Researcher: How does a nanobody grip a mostly helical surface where exposed leucines and a tyrosine lie among charged side chains? It has to cover the greasy patch while accommodating the charges around it. The target is a RelE/ParE family toxin from a type II toxin-antitoxin system of Inhella sp.

Target sequence: MSSAQGGFQVSYTRQAQDDLLRLYDFLLARARHSEDLARAQEVIDQLREHVERRLSQTPHLYRHPLGNPHLRELVVAAPGAGYVALYDITDSRKVTVIAVRHQLEDDYL

Starting nanobody: QVQLQESGGGLVQAGGSLRLSCAASGNTFRILLMGWYRQAPGKEREFVASILIFGFTDYADSVKGRFTISRDNAKNTVYLQMNSLKPEDTAVYYCAVLLGFRSRSLDDADYWGQGTQVTVSS

Folding the sequences together gives this model.
């Protein structure tokens, strides 16, 4: 799957990949019908697509977390859910997603 | 339960290509990691490539740039495209899957295929 269309290549750390699996597992644990299983995969696929589209094009647009000038957050609003991706602009052509969480979680792991 | 059916092995000349397939049946939404190991005669089984349900891949250094792993979630099938094959790639190739989040390593895979022979002649 393509991870870049604009000026930046987007990659994920091992921790960020684990975060996506954890979020997916959380959705699966709440699934009650077969449609919920397919929706869980769609939610994570759409989250990843949104993150990669926005960060490949305009990664400087989003603000730093307090106390670390190298880290930034992208808020992804979705119907019924919100997510936050923590990332770093690694160089002029690369963005690295470091962690992902549900908006209601207190912090990254 | 998950069952695995491998296909696509065979005999090919060095420099050639093969595409391995592994179809999974069963609870496909619980299959988070799929991939391939290989075992040559007299050697220990070694990791080749893996792919997460969301498309993140890993490769052994010996195959990077020559092999490509991909996954079709609608067909519950993982593929290994093997290009620029070398005699050293000769082995039985095993499909493996991991359910859940116990590990990021296919060393601990929950299910293994029966294997498909790949033979690369010089």
């Amino acid at each position: 799957m393509s991870s870049a269309q604009g000026g930046f290549q987007v990659s994920y750390t091992r921790q960020a990949q684990d975060d996506l699996l954890r979020l997916y597992d959380f959705l699966l644990a709440r699934a009650r019908h077969s449609e919920d299983l397919a929706r869980a995969q769609e939610v994570i696929d759409q989250l990843r697509e949104h993150v990669e589209r926005r960060l490949s094009q305009t990664p400087h647009l989003y603000r730093h977390p307090l106390g670390n000038p190298h880290l930034r957050e992208l808020v992804v609003a979705a119907p019924g859910a919100g997510y936050v991706a923590l990332y770093d602009i690694t160089d002029s052509r690369k963005v690295t997603v470091i962690a992902v969480r549900h908006q209601l979680e207190d912090d990254y792991l | 339960q998950v069952q695995l059916q491998e296909s696509g092995g065979g005999l090919v000349q060095a420099g050639g290509s093969l595409r391995l397939s592994c179809a999974a049946s069963g609870n496909t939404f619980r299959i988070l990691l799929m991939g391939w190991y290989r075992q040559a005669p007299g050697k220990e089984r070694e990791f080749v490539a893996s792919i997460l349900i969301f498309g993140f891949t890993d490769y052994a250094d010996s195959v990077k740039g020559r092999f490509t792993i991909s996954r079709d979630n609608a067909k519950n099938t993982v593929y290994l495209q093997m290009n620029s094959l070398k005699p050293e790639d000769t082995a039985v190739y095993y499909c493996a899957v991991l359910l859940g989040f116990r590990s990021r390593s296919l060393d601990d895979a929950d299910y293994w295929g029966q294997g498909t022979q790949v033979t690369v002649s010089s």

Modeller: Every structure and outcome here is computed, with no laboratory measurement behind it. Numbering runs sequentially along each chain, not by an antibody scheme. Each trial is compared with the parent, the best design so far.

Researcher: Take Arg104Asn in CDR3. The arginine forms a salt bridge with the target's Asp18 and a hydrogen bond with Gln17, but sits near the like-charged Arg14.

Modeller: It ranks far worse, with no reliable binding pose. Asparagine may be too short for this polar patch, though one substitution cannot separate size from charge.

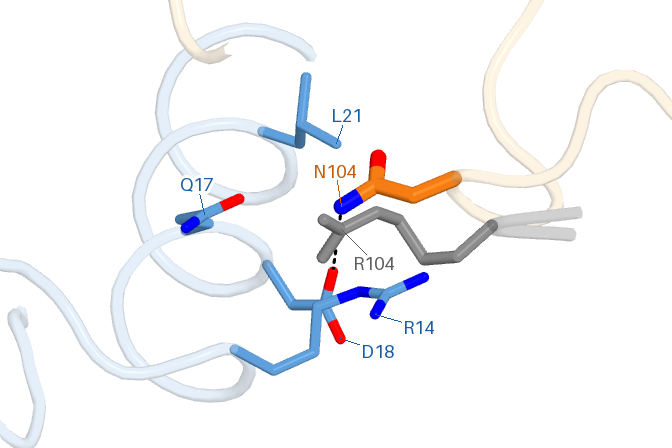
Arg104Asn near Arg14, Gln17 and Asp18, with the old side chain gray, the new one orange and target residues blue. The close-ups each come from a single predicted structure, whose polar contacts are dashed; the text counts only contacts that most of the models share.

Researcher: What about Leu52Trp in CDR2, where the leucine rests against the target's Leu21?

Modeller: It is predicted to stabilize the complex greatly and becomes the parent. Tryptophan also meets Leu21, so the contacts leave the gain unexplained.

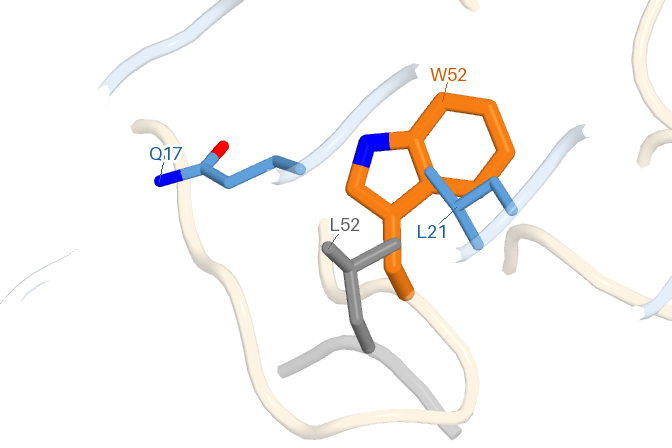
Leu52Trp beside target Gln17 and Leu21.

Researcher: And Phe54Tyr? This CDR2 ring nestles among the target's Leu20, Leu21, Tyr24, Ile44 and Arg48, with a backbone hydrogen bond to Arg48.

Modeller: The mutation is predicted to impair binding severely, leaving the pose uncertain. The added hydroxyl probably fits poorly in this largely nonpolar pocket.

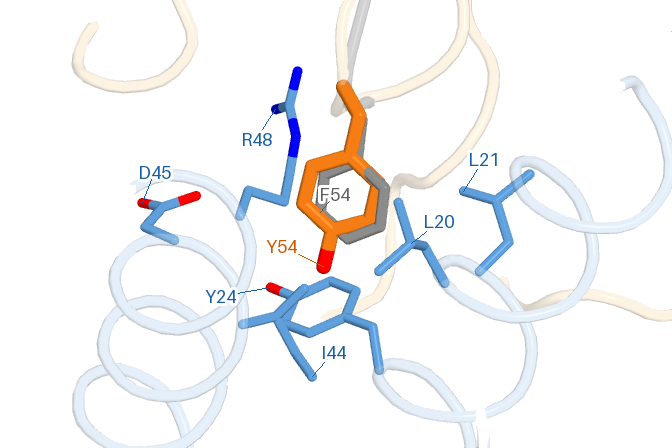
Phe54Tyr among target Leu20, Leu21, Tyr24, Ile44 and Arg48.

Researcher: In CDR1, Leu32 lies against the target's Tyr24 and Asp25. What does Leu32Gly do?

Modeller: It ranks much worse. Glycine makes no lasting contact, and the binder's Phe101 picks up Tyr24 but loses Asp18, Arg22 and its backbone hydrogen bond to Asp25. Leucine may therefore help position CDR3.

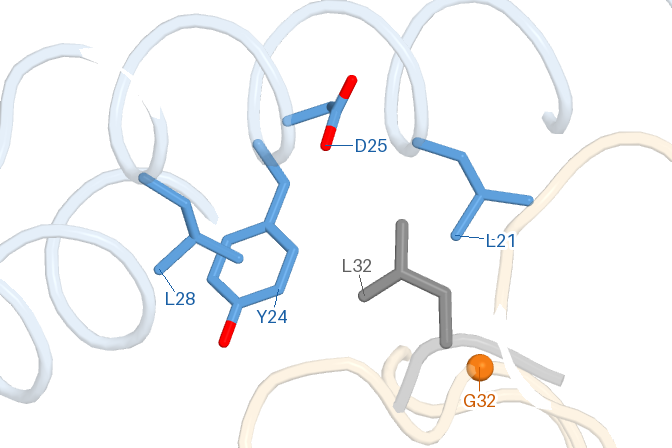
Leu32Gly beside target Tyr24 and Asp25.

Researcher: Consider Phe56Arg in CDR2, replacing a ring that touches the target's Tyr12, Gln17 and Leu20.

Modeller: This is predicted to destabilize the complex sharply, and no dependable pose emerges. A flexible cation near the target's Arg14 is plausibly a poor substitute for a flat ring.

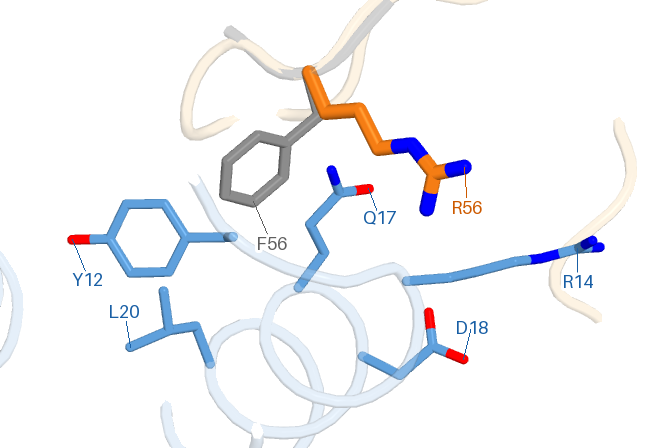
Phe56Arg laid onto the parent's pose, near target Tyr12, Arg14, Gln17 and Leu20.

Researcher: Phe56Leu keeps those same contacts within reach of a hydrophobic residue. How does it fare?

Modeller: Far worse in rank, again without a trustworthy pose. Hydrophobicity alone seems insufficient, suggesting that aromatic shape matters.

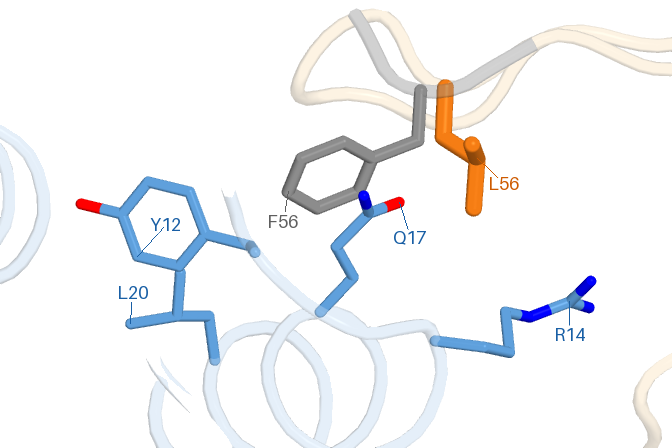
Phe56Leu near target Tyr12, Gln17 and Leu20.

Researcher: Phe101 in CDR3 lies across the target's Asp18, Leu21, Arg22 and Asp25, its backbone hydrogen-bonding to Asp25. What of Phe101Arg?

Modeller: It is predicted to impair binding heavily, and the placement becomes unreliable. Despite the nearby aspartates, covering Leu21 with a ring probably matters more than offering a charge.

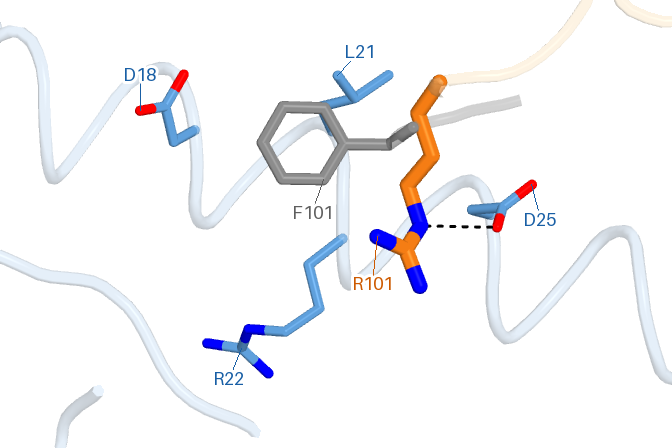
Phe101Arg with target Asp18, Leu21, Arg22 and Asp25.

Researcher: And Leu32Arg, where leucine contacts the target's Tyr24 and Asp25?

Modeller: That ranks far worse and yields no convincing pose. Together with glycine, it suggests a need for compact, nonpolar bulk.

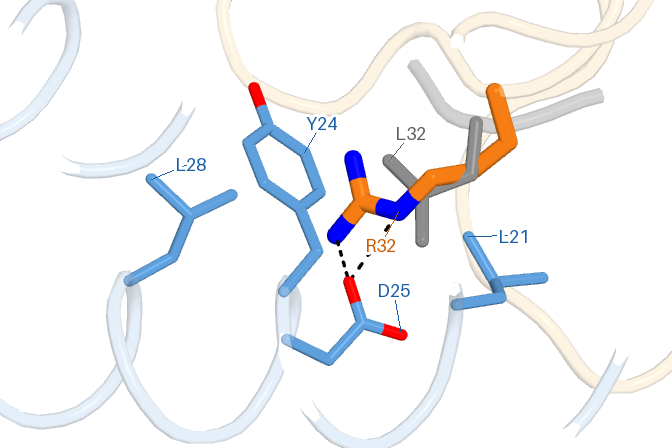
Leu32Arg near target Tyr24 and Asp25.

Researcher: Gly100 in CDR3 only grazes the target's Asp25. What happens with Gly100Tyr?

Modeller: The complex is predicted to be strongly destabilized, with no settled pose. The loop may lack room for a ring, or need glycine's backbone freedom.

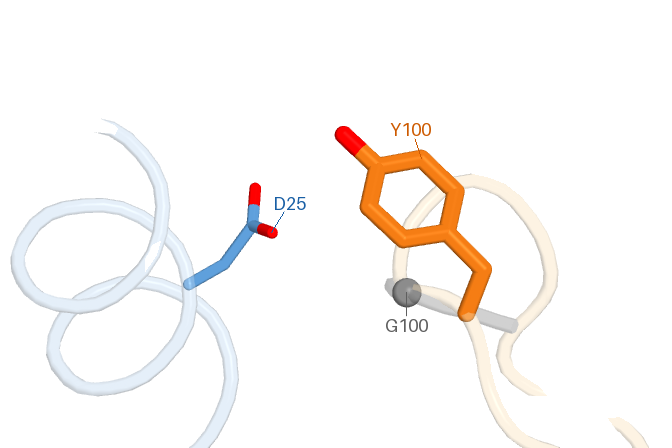
Gly100Tyr beside target Asp25.

Researcher: How about Phe101Met, replacing the ring that spans the target's Asp18, Leu21, Arg22 and Asp25?

Modeller: It ranks worse. Methionine keeps Leu21, Asp25 and the backbone hydrogen bond, but loses Asp18 and Arg22. The narrower side chain apparently covers too little of the helix.

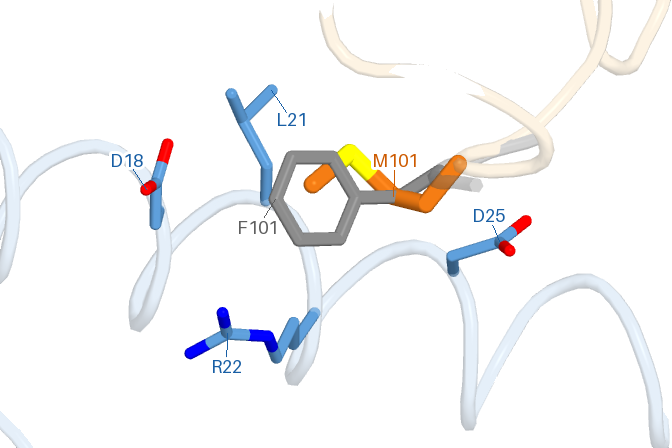
Phe101Met with target Asp18, Leu21, Arg22 and Asp25.

Researcher: Leu33 in CDR1 has no persistent contact with the target. What does Leu33Asn do?

Modeller: It is predicted to impair binding greatly, and the pose is doubtful. Interface contacts cannot explain this; leucine may support the nanobody's own loops.

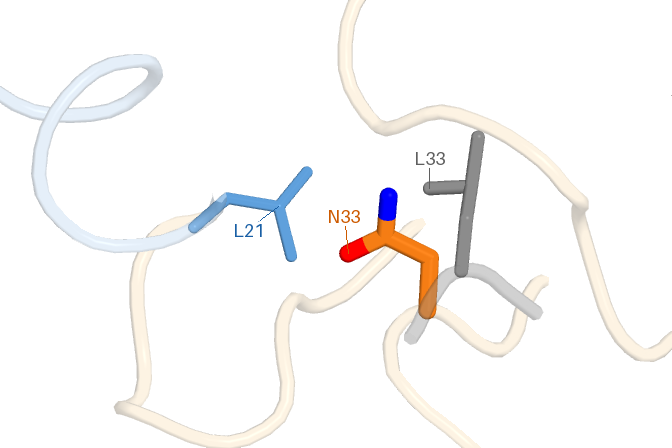
Leu33Asn with target Leu21.

Researcher: In CDR2, Ile53 leans on the target's Tyr24. And Ile53Tyr?

Modeller: That one ranks worse. Tyrosine keeps Tyr24 and adds packing and a hydrogen bond with Gln41, so extra contacts need not help. Isoleucine's branched shape may suit the loop better.

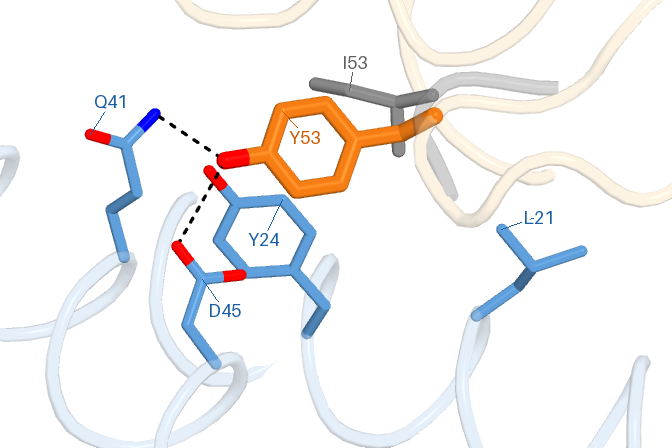
Ile53Tyr near target Tyr24 and Gln41.

Researcher: Gly100Arg puts a positive charge where glycine skims the target's Asp25. What follows?

Modeller: It is predicted to destabilize the complex substantially. Arg100 packs against Asp25 and forms a salt bridge, but the binder's Arg30 loses its own bridge to that aspartate. The charge pair is merely swapped, probably at a cost to the loop's fit.

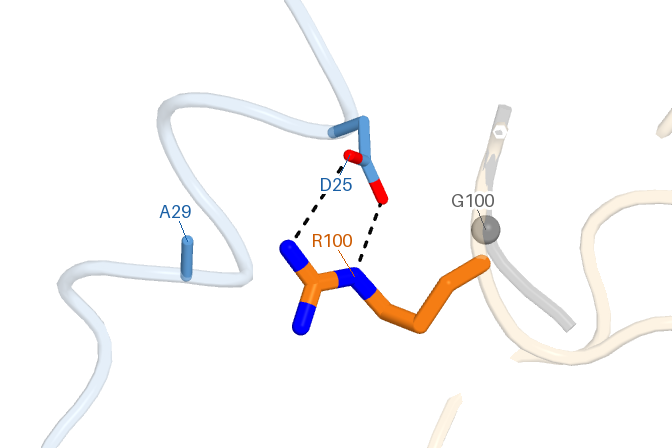
Gly100Arg near target Asp25 and Ala29.

Researcher: What about Arg104His, at the arginine that bonds to the target's Gln17 and Asp18 beside Arg14?

Modeller: It ranks about the same, and the parent stays. Histidine only brushes Asp18, and the binder's Phe56 loses Tyr12 and Leu20. The salt bridge thus looks dispensable, perhaps offset by repulsion from Arg14. Its loss alone cannot explain the asparagine result.

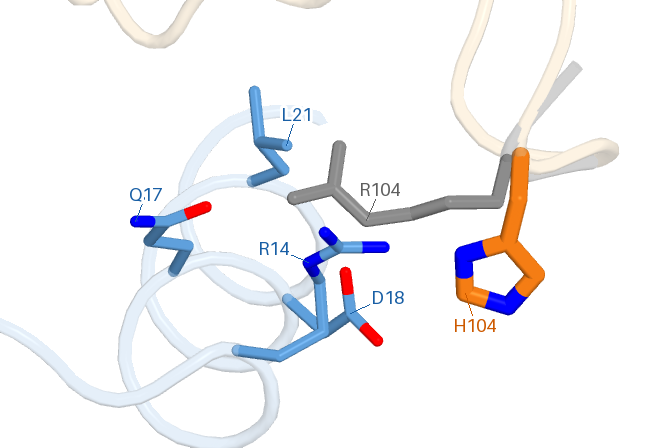
Arg104His near target Arg14, Gln17 and Asp18.

Researcher: And Gly100Lys, at the glycine just reaching the target's Asp25?

Modeller: It ranks far worse, with no credible pose. Tyrosine, arginine and lysine all fare poorly, pointing to space or backbone shape more than charge.

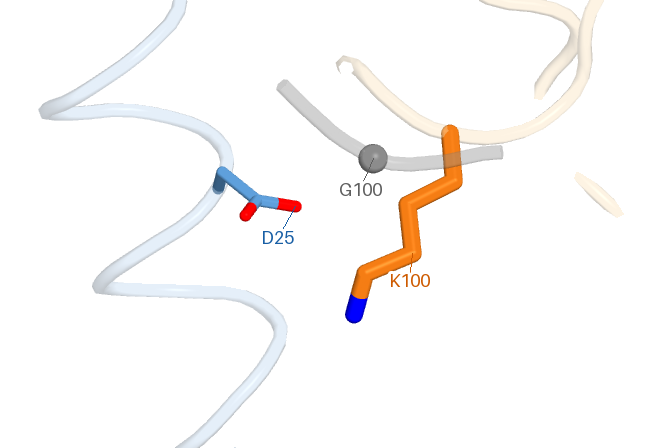
Gly100Lys beside target Asp25.

Researcher: Phe56Trp enlarges the ring lying against the target's Tyr12, Gln17 and Leu20. How does it compare?

Modeller: It is predicted to improve binding and joins Trp52 in the new parent. Tryptophan keeps those contacts and reaches Leu21, consistent with a site that favors a broad aromatic face.

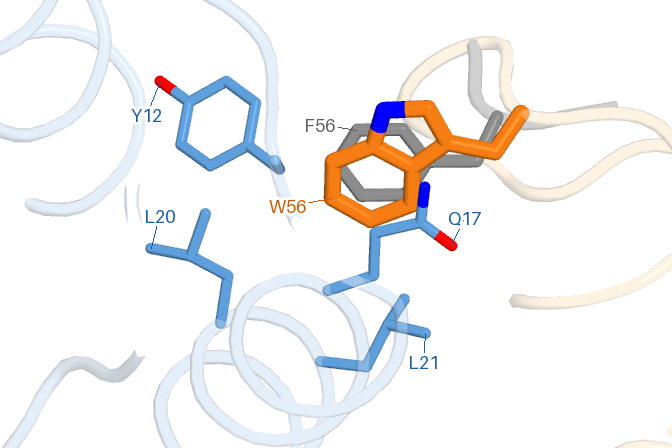
Phe56Trp with target Tyr12, Gln17, Leu20 and Leu21.

Researcher: What does Ile53Phe do, where isoleucine meets the target's Tyr24?

Modeller: It ranks worse, although phenylalanine still touches Tyr24. Both aromatic replacements lose ground, so the ring itself is the likelier problem than tyrosine's hydroxyl.

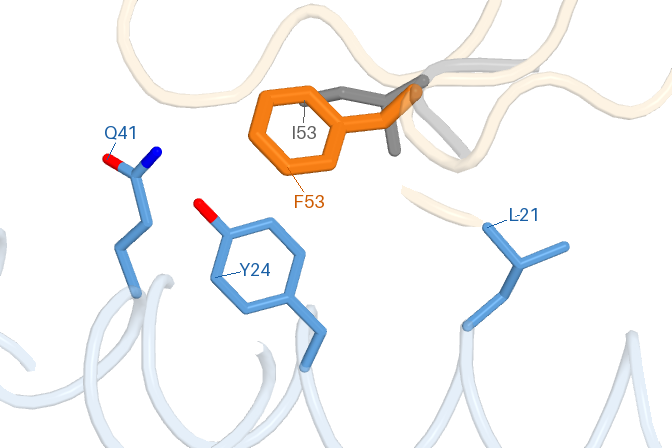
Ile53Phe near target Leu21, Tyr24 and Gln41.

Researcher: With Trp56 present, what about Phe54Tyr? The phenylalanine still contacts the target's Leu20, Leu21, Tyr24, Ile44 and Arg48.

Modeller: Again it is predicted to impair binding severely. Tyrosine loses Leu20 while keeping the others, suggesting that the hydroxyl stops the ring from seating fully.

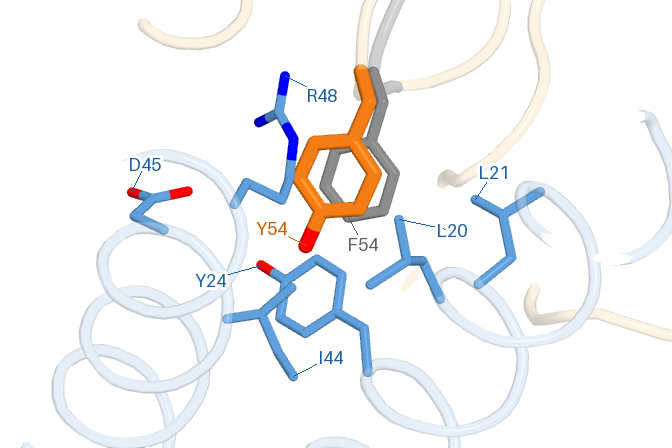
Phe54Tyr in the Trp56 parent, among target Leu20, Leu21, Tyr24, Ile44 and Arg48.

Researcher: And Trp52Val, shrinking the side chain that rests on the target's Leu21?

Modeller: It ranks better and is carried forward. Valine keeps Leu21; the binder's Arg30 gains Ala29, while Trp56 loses Leu20 and Leu21. Both valine and tryptophan outrank leucine, so size is no simple guide, and the contacts don't settle why.

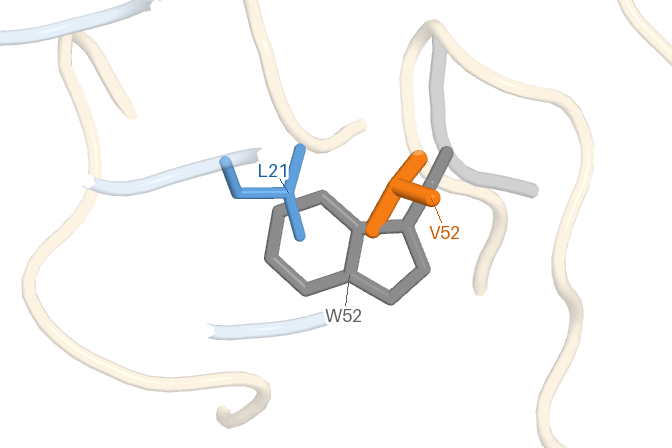
Trp52Val beside target Leu21.

Researcher: Which design is best overall?

Modeller: The one with Leu52Val + Phe56Trp relative to the start. It ranks far better than the starting nanobody, and its interface is predicted with confidence.

Final sequence: QVQLQESGGGLVQAGGSLRLSCAASGNTFRILLMGWYRQAPGKEREFVASIVIFGWTDYADSVKGRFTISRDNAKNTVYLQMNSLKPEDTAVYYCAVLLGFRSRSLDDADYWGQGTQVTVSS

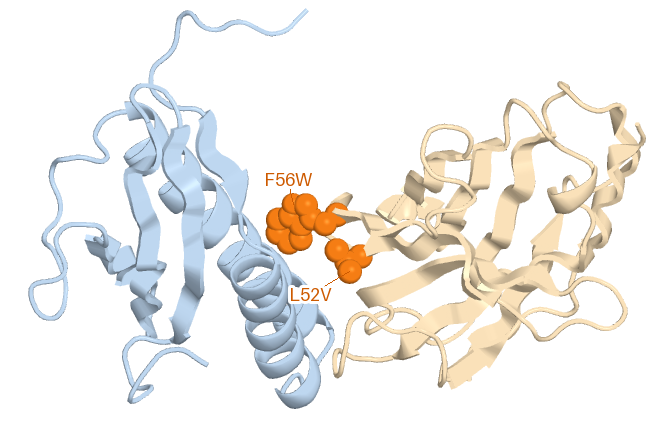
The final complex, with the target pale blue, the binder pale orange and the changed side chains as orange spheres.

Researcher: So what does this target want from a binder?

Modeller: The predictions favor nonpolar cover around the target's Leu21 and Tyr24. The binder's Phe54 fills the pocket they form with Leu20, Ile44 and Arg48, and Phe101 spans the helix from Asp18 to Asp25. Position 56 favors an aromatic, preferably tryptophan, against Tyr12 and Gln17. Aliphatic residues do best at 32, 52 and 53, as leucine, valine and isoleucine, with Leu33 and Gly100 left in place.

Around that core, the binder's Arg30, Asp58 and Arg104 pair with the target's Asp25, Arg14 and Asp18 respectively. Only position 104 is varied among these, and it tolerates histidine but not asparagine. The predictions argue against a hydroxyl at 54, rings at 53, bulk at 100, and trading packing residues for arginine, even when an aspartate lies nearby.